# Exploring minibinder replacements against a Bacillaceae GAF domain

The target is a GAF domain-containing protein from Bacillaceae.

Target sequence: MERRGEGMESFDFQTAIHQLHEIYEVDLVALAMVLPEEQFLLKWKYISGNLNQQYKRIQLRTGKGVAGAVFKSGKPYIVSNVPTQIDPNKMYHYPILQFEQIKSFVALPLFKNHRVTAVLLVASREIEGAGIALYQRMMDELGECFGPLYLQELMTN

Starting binder, 65 residues: MSHFNIYLFLFRKNKPLLRFLKRYEEKKGEKAFRKLAKRTLREFRKAKNKKEKDEIAERIIKEYQ

Co-folded model of the target and the binder:
Amino acid sequence: MERRGEGMESFDFQTAIHQLHEIYEVDLVALAMVLPEEQFLLKWKYISGNLNQQYKRIQLRTGKGVAGAVFKSGKPYIVSNVPTQIDPNKMYHYPILQFEQIKSFVALPLFKNHRVTAVLLVASREIEGAGIALYQRMMDELGECFGPLYLQELMTN
Amino acid sequence: MSHFNIYLFLFRKNKPLLRFLKRYEEKKGEKAFRKLAKRTLREFRKAKNKKEKDEIAERIIKEYQ
């Protein structure tokens, strides 16, 4: 008897991340998740298109780095031109951007129980490879949810 | 399904297309499915509304029956 669940443990995030990488034609797709035993600490758990394994060393608290900023704000973080929109002297604050040579990105909060529990990063190594147009396409195509997680904070109005 | 398929997810609101694509994969295999699904997605991205997406779906189904 097969059981179909959309719980966190039954959803194949790595396969889904790989397929998002394919359909949006970007250089990197990654998912940061809140650790179960260390509240407000995020790590990059699933990735496709990475140049190396340095993402595994990244630990981010609320407000820190791309994932920490999205986790804190609960809002999309969209940068179409990293060299001009992020101070080069502060790139060390954004380790995923530095390690993976990202030049543009869309980072989305993913919600469960009205709380941000993950951050989806979709990124390009080209300026303007990701931006508002990509964000709008993703929201239109993915709709309300991504596996067991929601793309918007539902029922907040 | 225990296997996540982004194309079946993206097309979930068009039931005739969804059923057709599932059968197409069974008959022609995964590579043919992915090629057709990618084309369908490219055309859906040019559509301005649901009506145009439905028209694209009908044309794809007729062409590949």

All structures and binding outcomes here are computed by a model, not measured.

## F4R+N5H

In a binder loop, Phe4 rests on target Phe11 and Ala16 and makes a backbone hydrogen bond to Gln19, which Asn5 only brushes. What do arginine and histidine do here?

Result: Computed binding is about level, so the starting design remains the current lead. Arg4 gives up the packing, while His5 meets target Phe11 and hydrogen-bonds to the Cys145 backbone. Loss and gain may cancel.

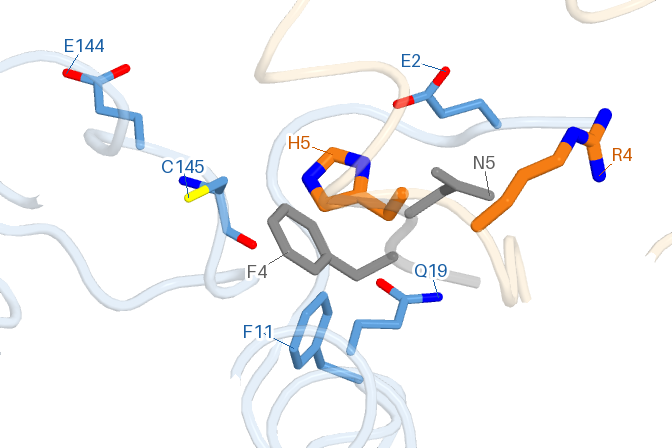
F4R+N5H near target Phe11, Gln19 and Cys145, with the old binder overlaid on the new pose, old side chains gray, new ones orange and target residues blue. The close-ups each come from a single predicted structure, whose polar contacts are dashed; a bond that most other predictions lack is treated as absent in the text.

## M1E+R45I

Binder Met1 has no steady contact. Arg45, in helix 3, forms a salt bridge with target Glu141, hydrogen-bonds to the Ile23 backbone and lies against the like-charged Arg137. How do glutamate and isoleucine compare?

Result: The pair is expected to hurt badly, and the model cannot place the binder with confidence. Isoleucine can supply neither of Arg45's polar bonds, a likely cause, though Glu1 may contribute.

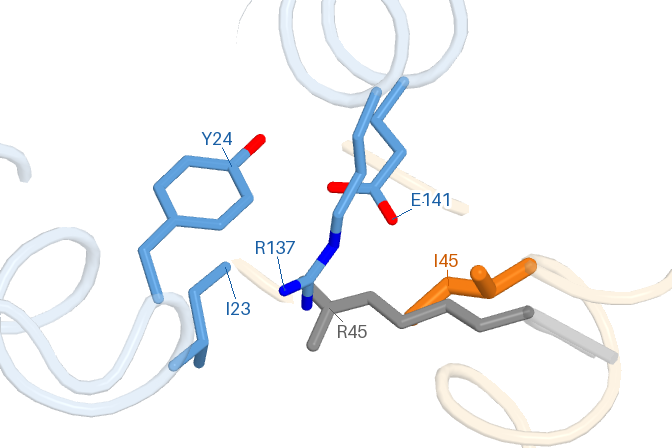
R45I beside target Ile23, Tyr24, Arg137 and Glu141.

## I6T+R45N

Binder Ile6, in helix 1, packs against target Gln19 and Ile23, and its backbone bonds to Gln19. What happens if it becomes threonine while Arg45, the partner of Glu141, becomes asparagine?

Result: Computed binding goes down sharply, with no reliable pose. Asparagine is polar but short and uncharged, so it probably cannot stand in for arginine. Threonine also offers less hydrophobic surface.

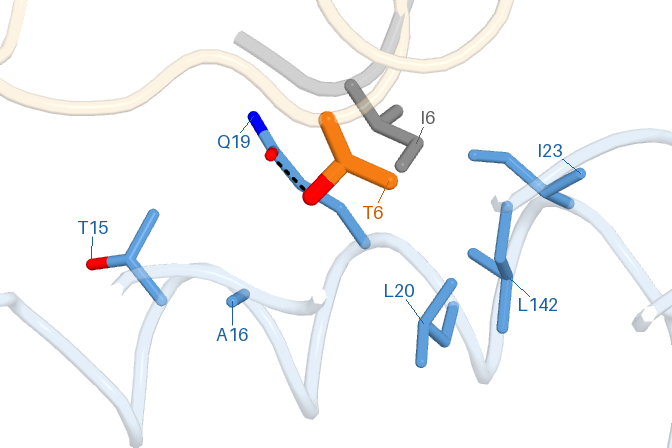
I6T among target Ala16, Gln19, Leu20 and Ile23.

## F9M+R12A

Binder Phe9, in helix 1, leans on target Leu142, and Arg12, in the following loop, hydrogen-bonds to that residue's backbone. How do methionine and alanine fare?

Result: This candidate is predicted to bind worse. Met9 only grazes target Cys145, and Ala12 has no lasting contact. Both holds on this target loop fade, and either loss could matter.

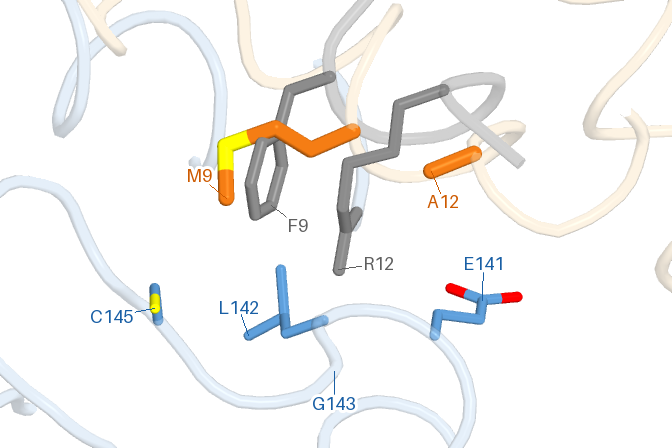
F9M+R12A by target Glu141, Leu142, Gly143 and Cys145.

## N5L+I6L

Binder Asn5 skims target Gln19, while Ile6 sits on Gln19 and Ile23. What does leucine at both positions do?

Result: The replacements are predicted to diminish binding. Leu6 keeps the old contacts and reaches target Leu20, but Leu5 adds little, and binder Phe4 loses its packing and its bond to Gln19. The cost may come from unsettling that loop.

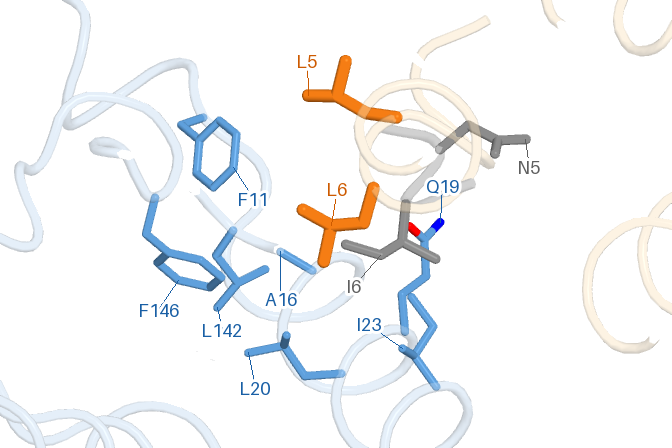
N5L+I6L near target Phe11, Gln19, Leu20 and Ile23.

## R34Y+L41I

On binder helix 3, Arg34 forms a salt bridge with target Glu22, and Leu41 touches Ile23. What changes with tyrosine and isoleucine?

Result: Computed binding goes down. Ile41 still meets target Ile23, but Tyr34 merely brushes Gln19. The missing charge pair is a plausible cause, although binder Phe4 and Lys38 also lose contacts.

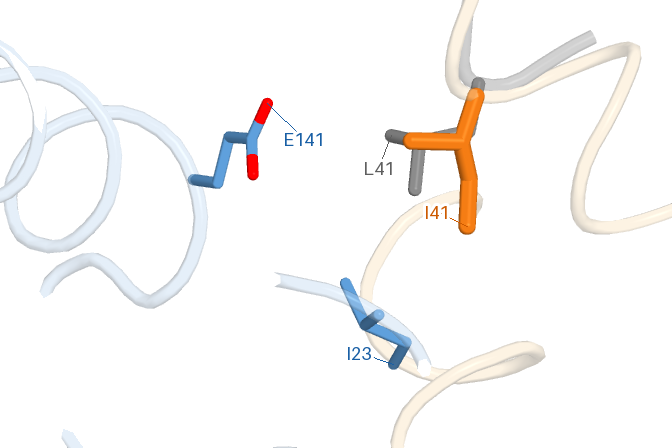
L41I next to target Ile23 and Glu141.

## M1R+F11Y

Neither Met1 at the binder's tip nor Phe11 in its first helix touches the target steadily. Do arginine and tyrosine make a difference?

Result: Predicted binding is essentially unchanged, and the current lead stays. Neither new side chain finds a steady partner, which probably explains the indifference.

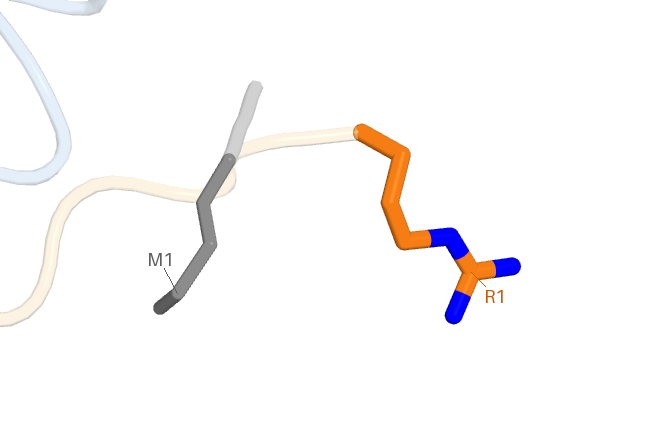
M1R with the old binder overlaid on the new pose and no target residue close enough to draw.

## R34Q+L41Q

Binder Arg34 pairs with target Glu22, and Leu41 lies on Ile23. What if both become glutamine?

Result: The candidate is predicted to bind far worse, and its placement is uncertain. R34Y+L41I also removed the charge at a smaller cost, so a polar side chain at position 41 may add to the damage, at the interface or within the binder's fold.

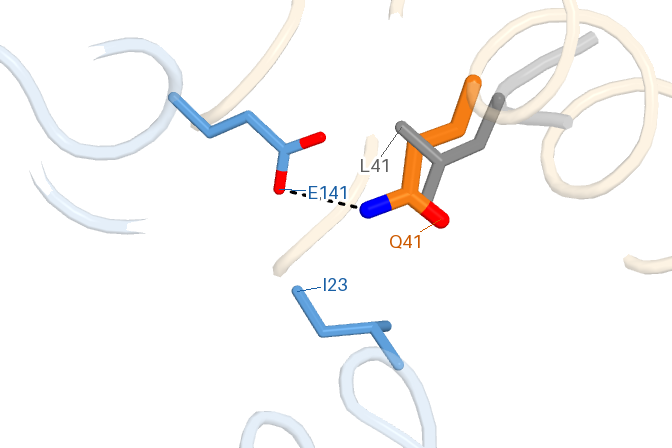
L41Q facing target Ile23 and Glu141.

## F4P

Binder Phe4 covers target Phe11 and Ala16, with its backbone bonded to Gln19. How does proline alone compare?

Result: The replacement is expected to help, and this candidate becomes the current lead. Pro4 keeps those contacts and adds target Asp12 and Thr15. Binder Ser2 now reaches target Phe11, Ile6 reaches Ala16, and Phe9 reaches Gly143. Proline's compact ring restricts the backbone, which may hold the loop in a shape that fits the target closely.

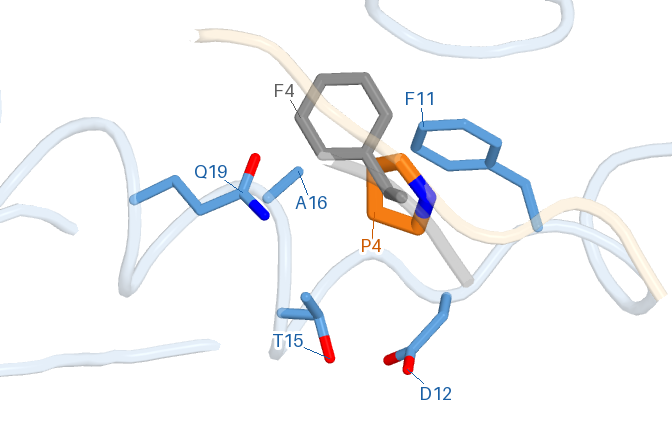
F4P against target Phe11, Asp12, Thr15, Ala16 and Gln19.

## P4S+R12Q

In the current lead, Pro4 nestles among target Phe11, Asp12, Thr15 and Ala16, and Arg12 bonds to the Glu141 backbone. What follows from serine and glutamine?

Result: Computed binding goes down steeply. Ser4 retains only target Phe11 and Asp12, losing the backbone bond to Gln19, while Gln12 bonds to the Leu142 backbone. A looser binder loop is a reasonable explanation, but the two effects cannot be separated.

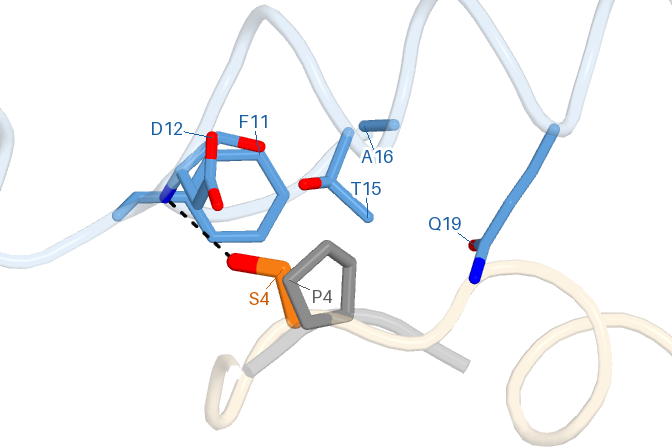
P4S near target Phe11, Asp12, Thr15, Ala16 and Gln19.

## F9S+R12K

Binder Phe9 now spans the target loop from Leu142 to Cys145, beside Arg12's bond to the Glu141 backbone. How do serine and lysine perform?

Result: The pair is expected to hurt. Ser9 hardly reaches target Cys145, and Lys12 only skims Gly143. Serine is probably too small to cover the loop, and keeping a positive charge does not preserve the hydrogen bond.

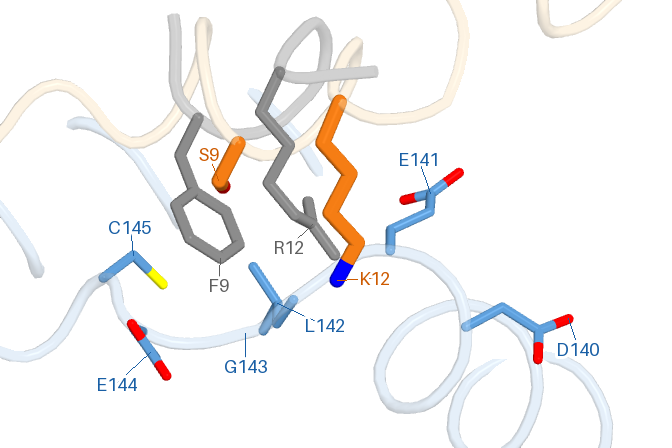
F9S+R12K along the target loop from Glu141 to Cys145.

## K38E+R45M

Binder Lys38 rests against target Glu22. Arg45 bridges to Glu141, bonds to the Ile23 backbone and packs on Tyr24 and Arg137. What is the effect of glutamate and methionine?

Result: A large drop in binding is predicted, and no dependable pose emerges. Glu38 would put a negative charge beside target Glu22, while Met45 offers length without a charge to match Glu141. Both may be costly.

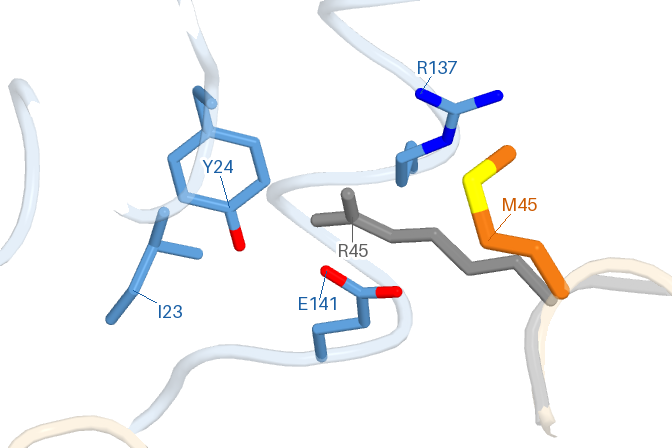
R45M near target Ile23, Tyr24, Arg137 and Glu141, with the variant overlaid on the earlier design's pose.

## F9A+R45M

Binder Phe9 covers target Leu142 through Cys145, and Arg45 pairs with Glu141. What about alanine at the first position and methionine at the second?

Result: This candidate is predicted to bind much worse, again without a trustworthy pose. Every candidate lacking Arg45 has fared this way despite different accompanying replacements. That points to the arginine, although it is never changed alone.

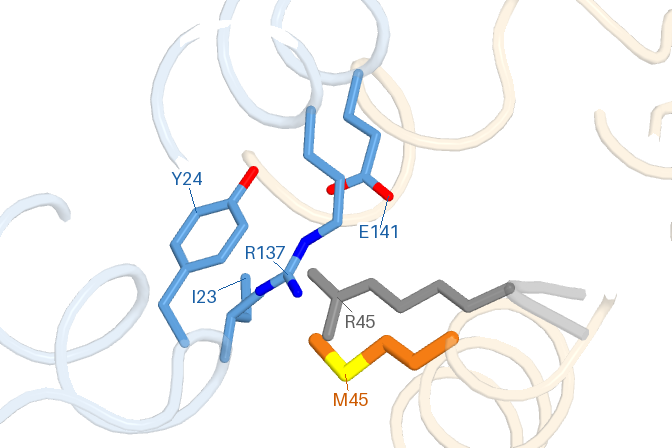
R45M amid target Ile23, Tyr24, Arg137 and Glu141.

## I6T+F9L

Binder Ile6 contacts target Ala16, Gln19, Leu20 and Ile23, while Phe9 lies across Leu142 through Cys145. Where do threonine and leucine leave things?

Result: Computed binding goes down. Thr6 gains a hydrogen bond to target Gln19 but leaves Ala16, and Leu9 makes only glancing contact with the loop. Hydrophobicity alone seems insufficient at position 9, where a flat ring covers more surface.

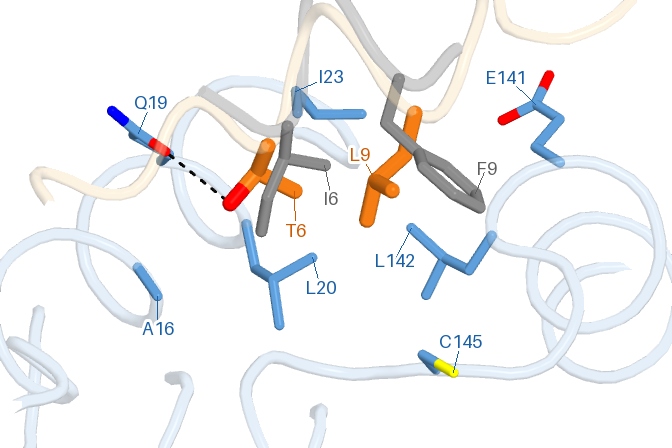
I6T+F9L near target Ala16, Gln19, Ile23, Leu142 and Cys145.

## S2R+Y7F

Binder Ser2 makes backbone-to-backbone hydrogen bonds with target Ser10 and Asp12 and touches Phe11. Tyr7, in helix 1, bonds to Glu22 and packs on Ile23. What do arginine and phenylalanine bring?

Result: Together they are predicted to boost binding, and both join the current lead. Arg2 keeps serine's contacts. Phe7 gives up the hydrogen bond but lies against target Gln19, Glu22 and Ile23. Broader packing may outweigh an exposed polar bond, though neither replacement is tested alone.

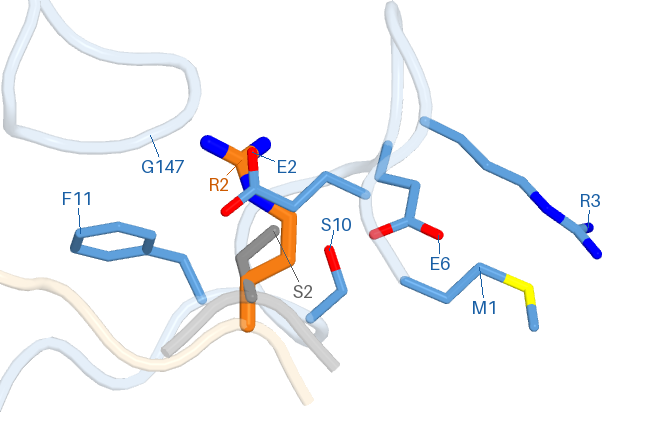
S2R near target Glu6, Ser10 and Phe11.

## F9Y+F33M

Binder Phe9 sits over target Leu142 through Cys145, whereas Phe33, in helix 3, has no steady target contact. How do tyrosine and methionine compare?

Result: Computed binding goes up, making this the current lead. Tyr9 keeps the ring's packing and adds a hydrogen bond to the target's Glu144 backbone. Met33 stays off the interface, and binder Arg45 loses its bond to the Ile23 backbone. Either replacement could account for the gain.

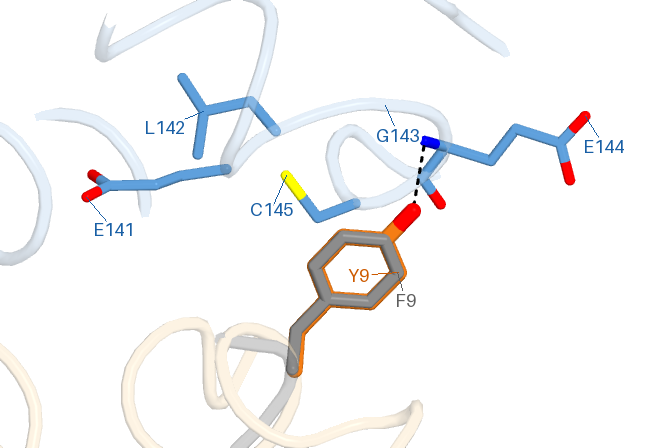
F9Y at the target loop from Glu141 to Cys145.

## Y9L+M33Y

Binder Tyr9 covers the target loop and bonds to the Glu144 backbone, while Met33 makes no steady target contact. What happens with leucine and tyrosine?

Result: The pair is predicted to diminish binding greatly. Leu9 holds only target Leu142, and binder Arg2 and His3 lose contacts with target Phe11 and Asp12, respectively. Losing the ring at position 9 is a likely cause, though Tyr33, still away from the target, might disturb the fold.

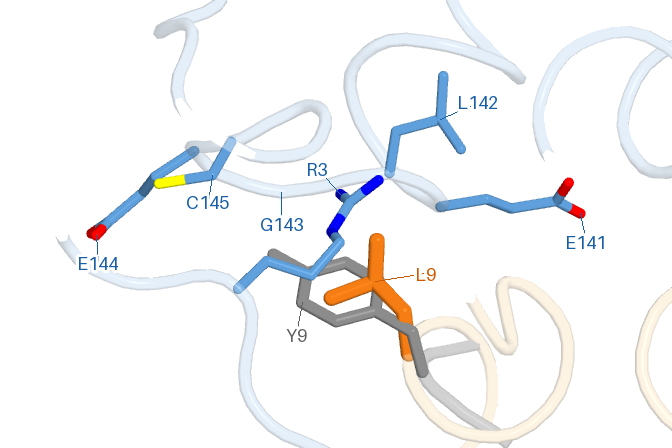
Y9L beside target Leu142, Gly143, Glu144 and Cys145.

## Y9F

Binder Tyr9 both packs on the target loop and hydrogen-bonds to Glu144. What does removing just its hydroxyl do?

Result: Computed binding holds about steady, and the current lead keeps Tyr9. Phe9 covers the same residues without the hydrogen bond, so the ring appears to matter more than the hydroxyl. Met33 may therefore have contributed to the earlier gain, in a way that target contacts do not explain.

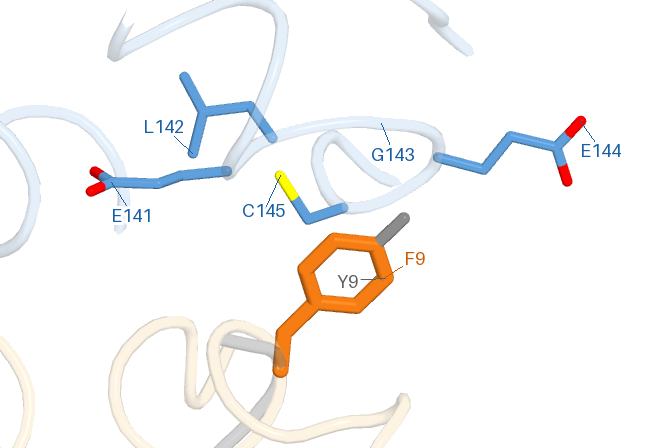
Y9F over target Leu142, Gly143, Glu144 and Cys145.

## The final design

The best design carries S2R+F4P+Y7F+F9Y+F33M. It is predicted to bind far better than the starting design, with a confidently modelled interface.

Final sequence: MRHPNIFLYLFRKNKPLLRFLKRYEEKKGEKAMRKLAKRTLREFRKAKNKKEKDEIAERIIKEYQ

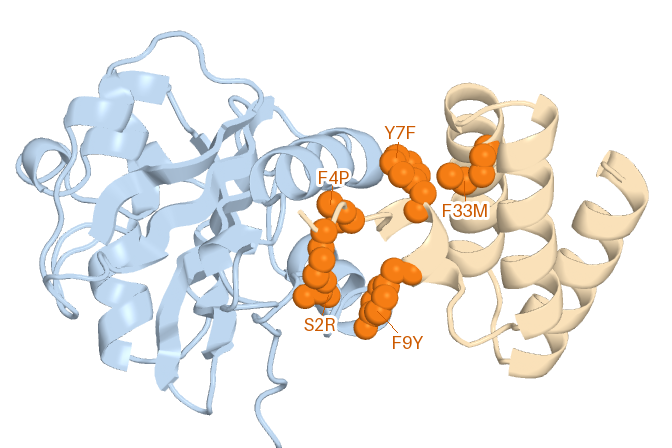
The whole final complex, with the target pale blue, the binder pale orange and side chains that differ from the start as orange spheres.

## What this target wants from a binder

The predictions favor a binder whose opening loop lies closely along target Ser10 to Asp12, with backbone hydrogen bonds from position 2 and proline at position 4 against Phe11, Thr15 and Ala16. In helix 1, they favor Ile6 and Phe7 packed around target Gln19 and Ile23, and an aromatic ring, phenylalanine or tyrosine, at position 9 across Leu142 to Cys145. Binder Arg12 adds a hydrogen bond to the Glu141 backbone.

On helix 3, the model prefers positive side chains: Arg34 and Lys38 for target Glu22, and especially Arg45 for Glu141. Methionine at position 33 and leucine at 41 are worth keeping, though neither has a steady target contact in the final design.

The predictions argue against removing or reversing those charges, putting a small or nonaromatic side chain at position 9, and placing serine at 4, threonine at 6 or glutamine at 41. These cautions come from paired replacements, so each position's share remains an inference.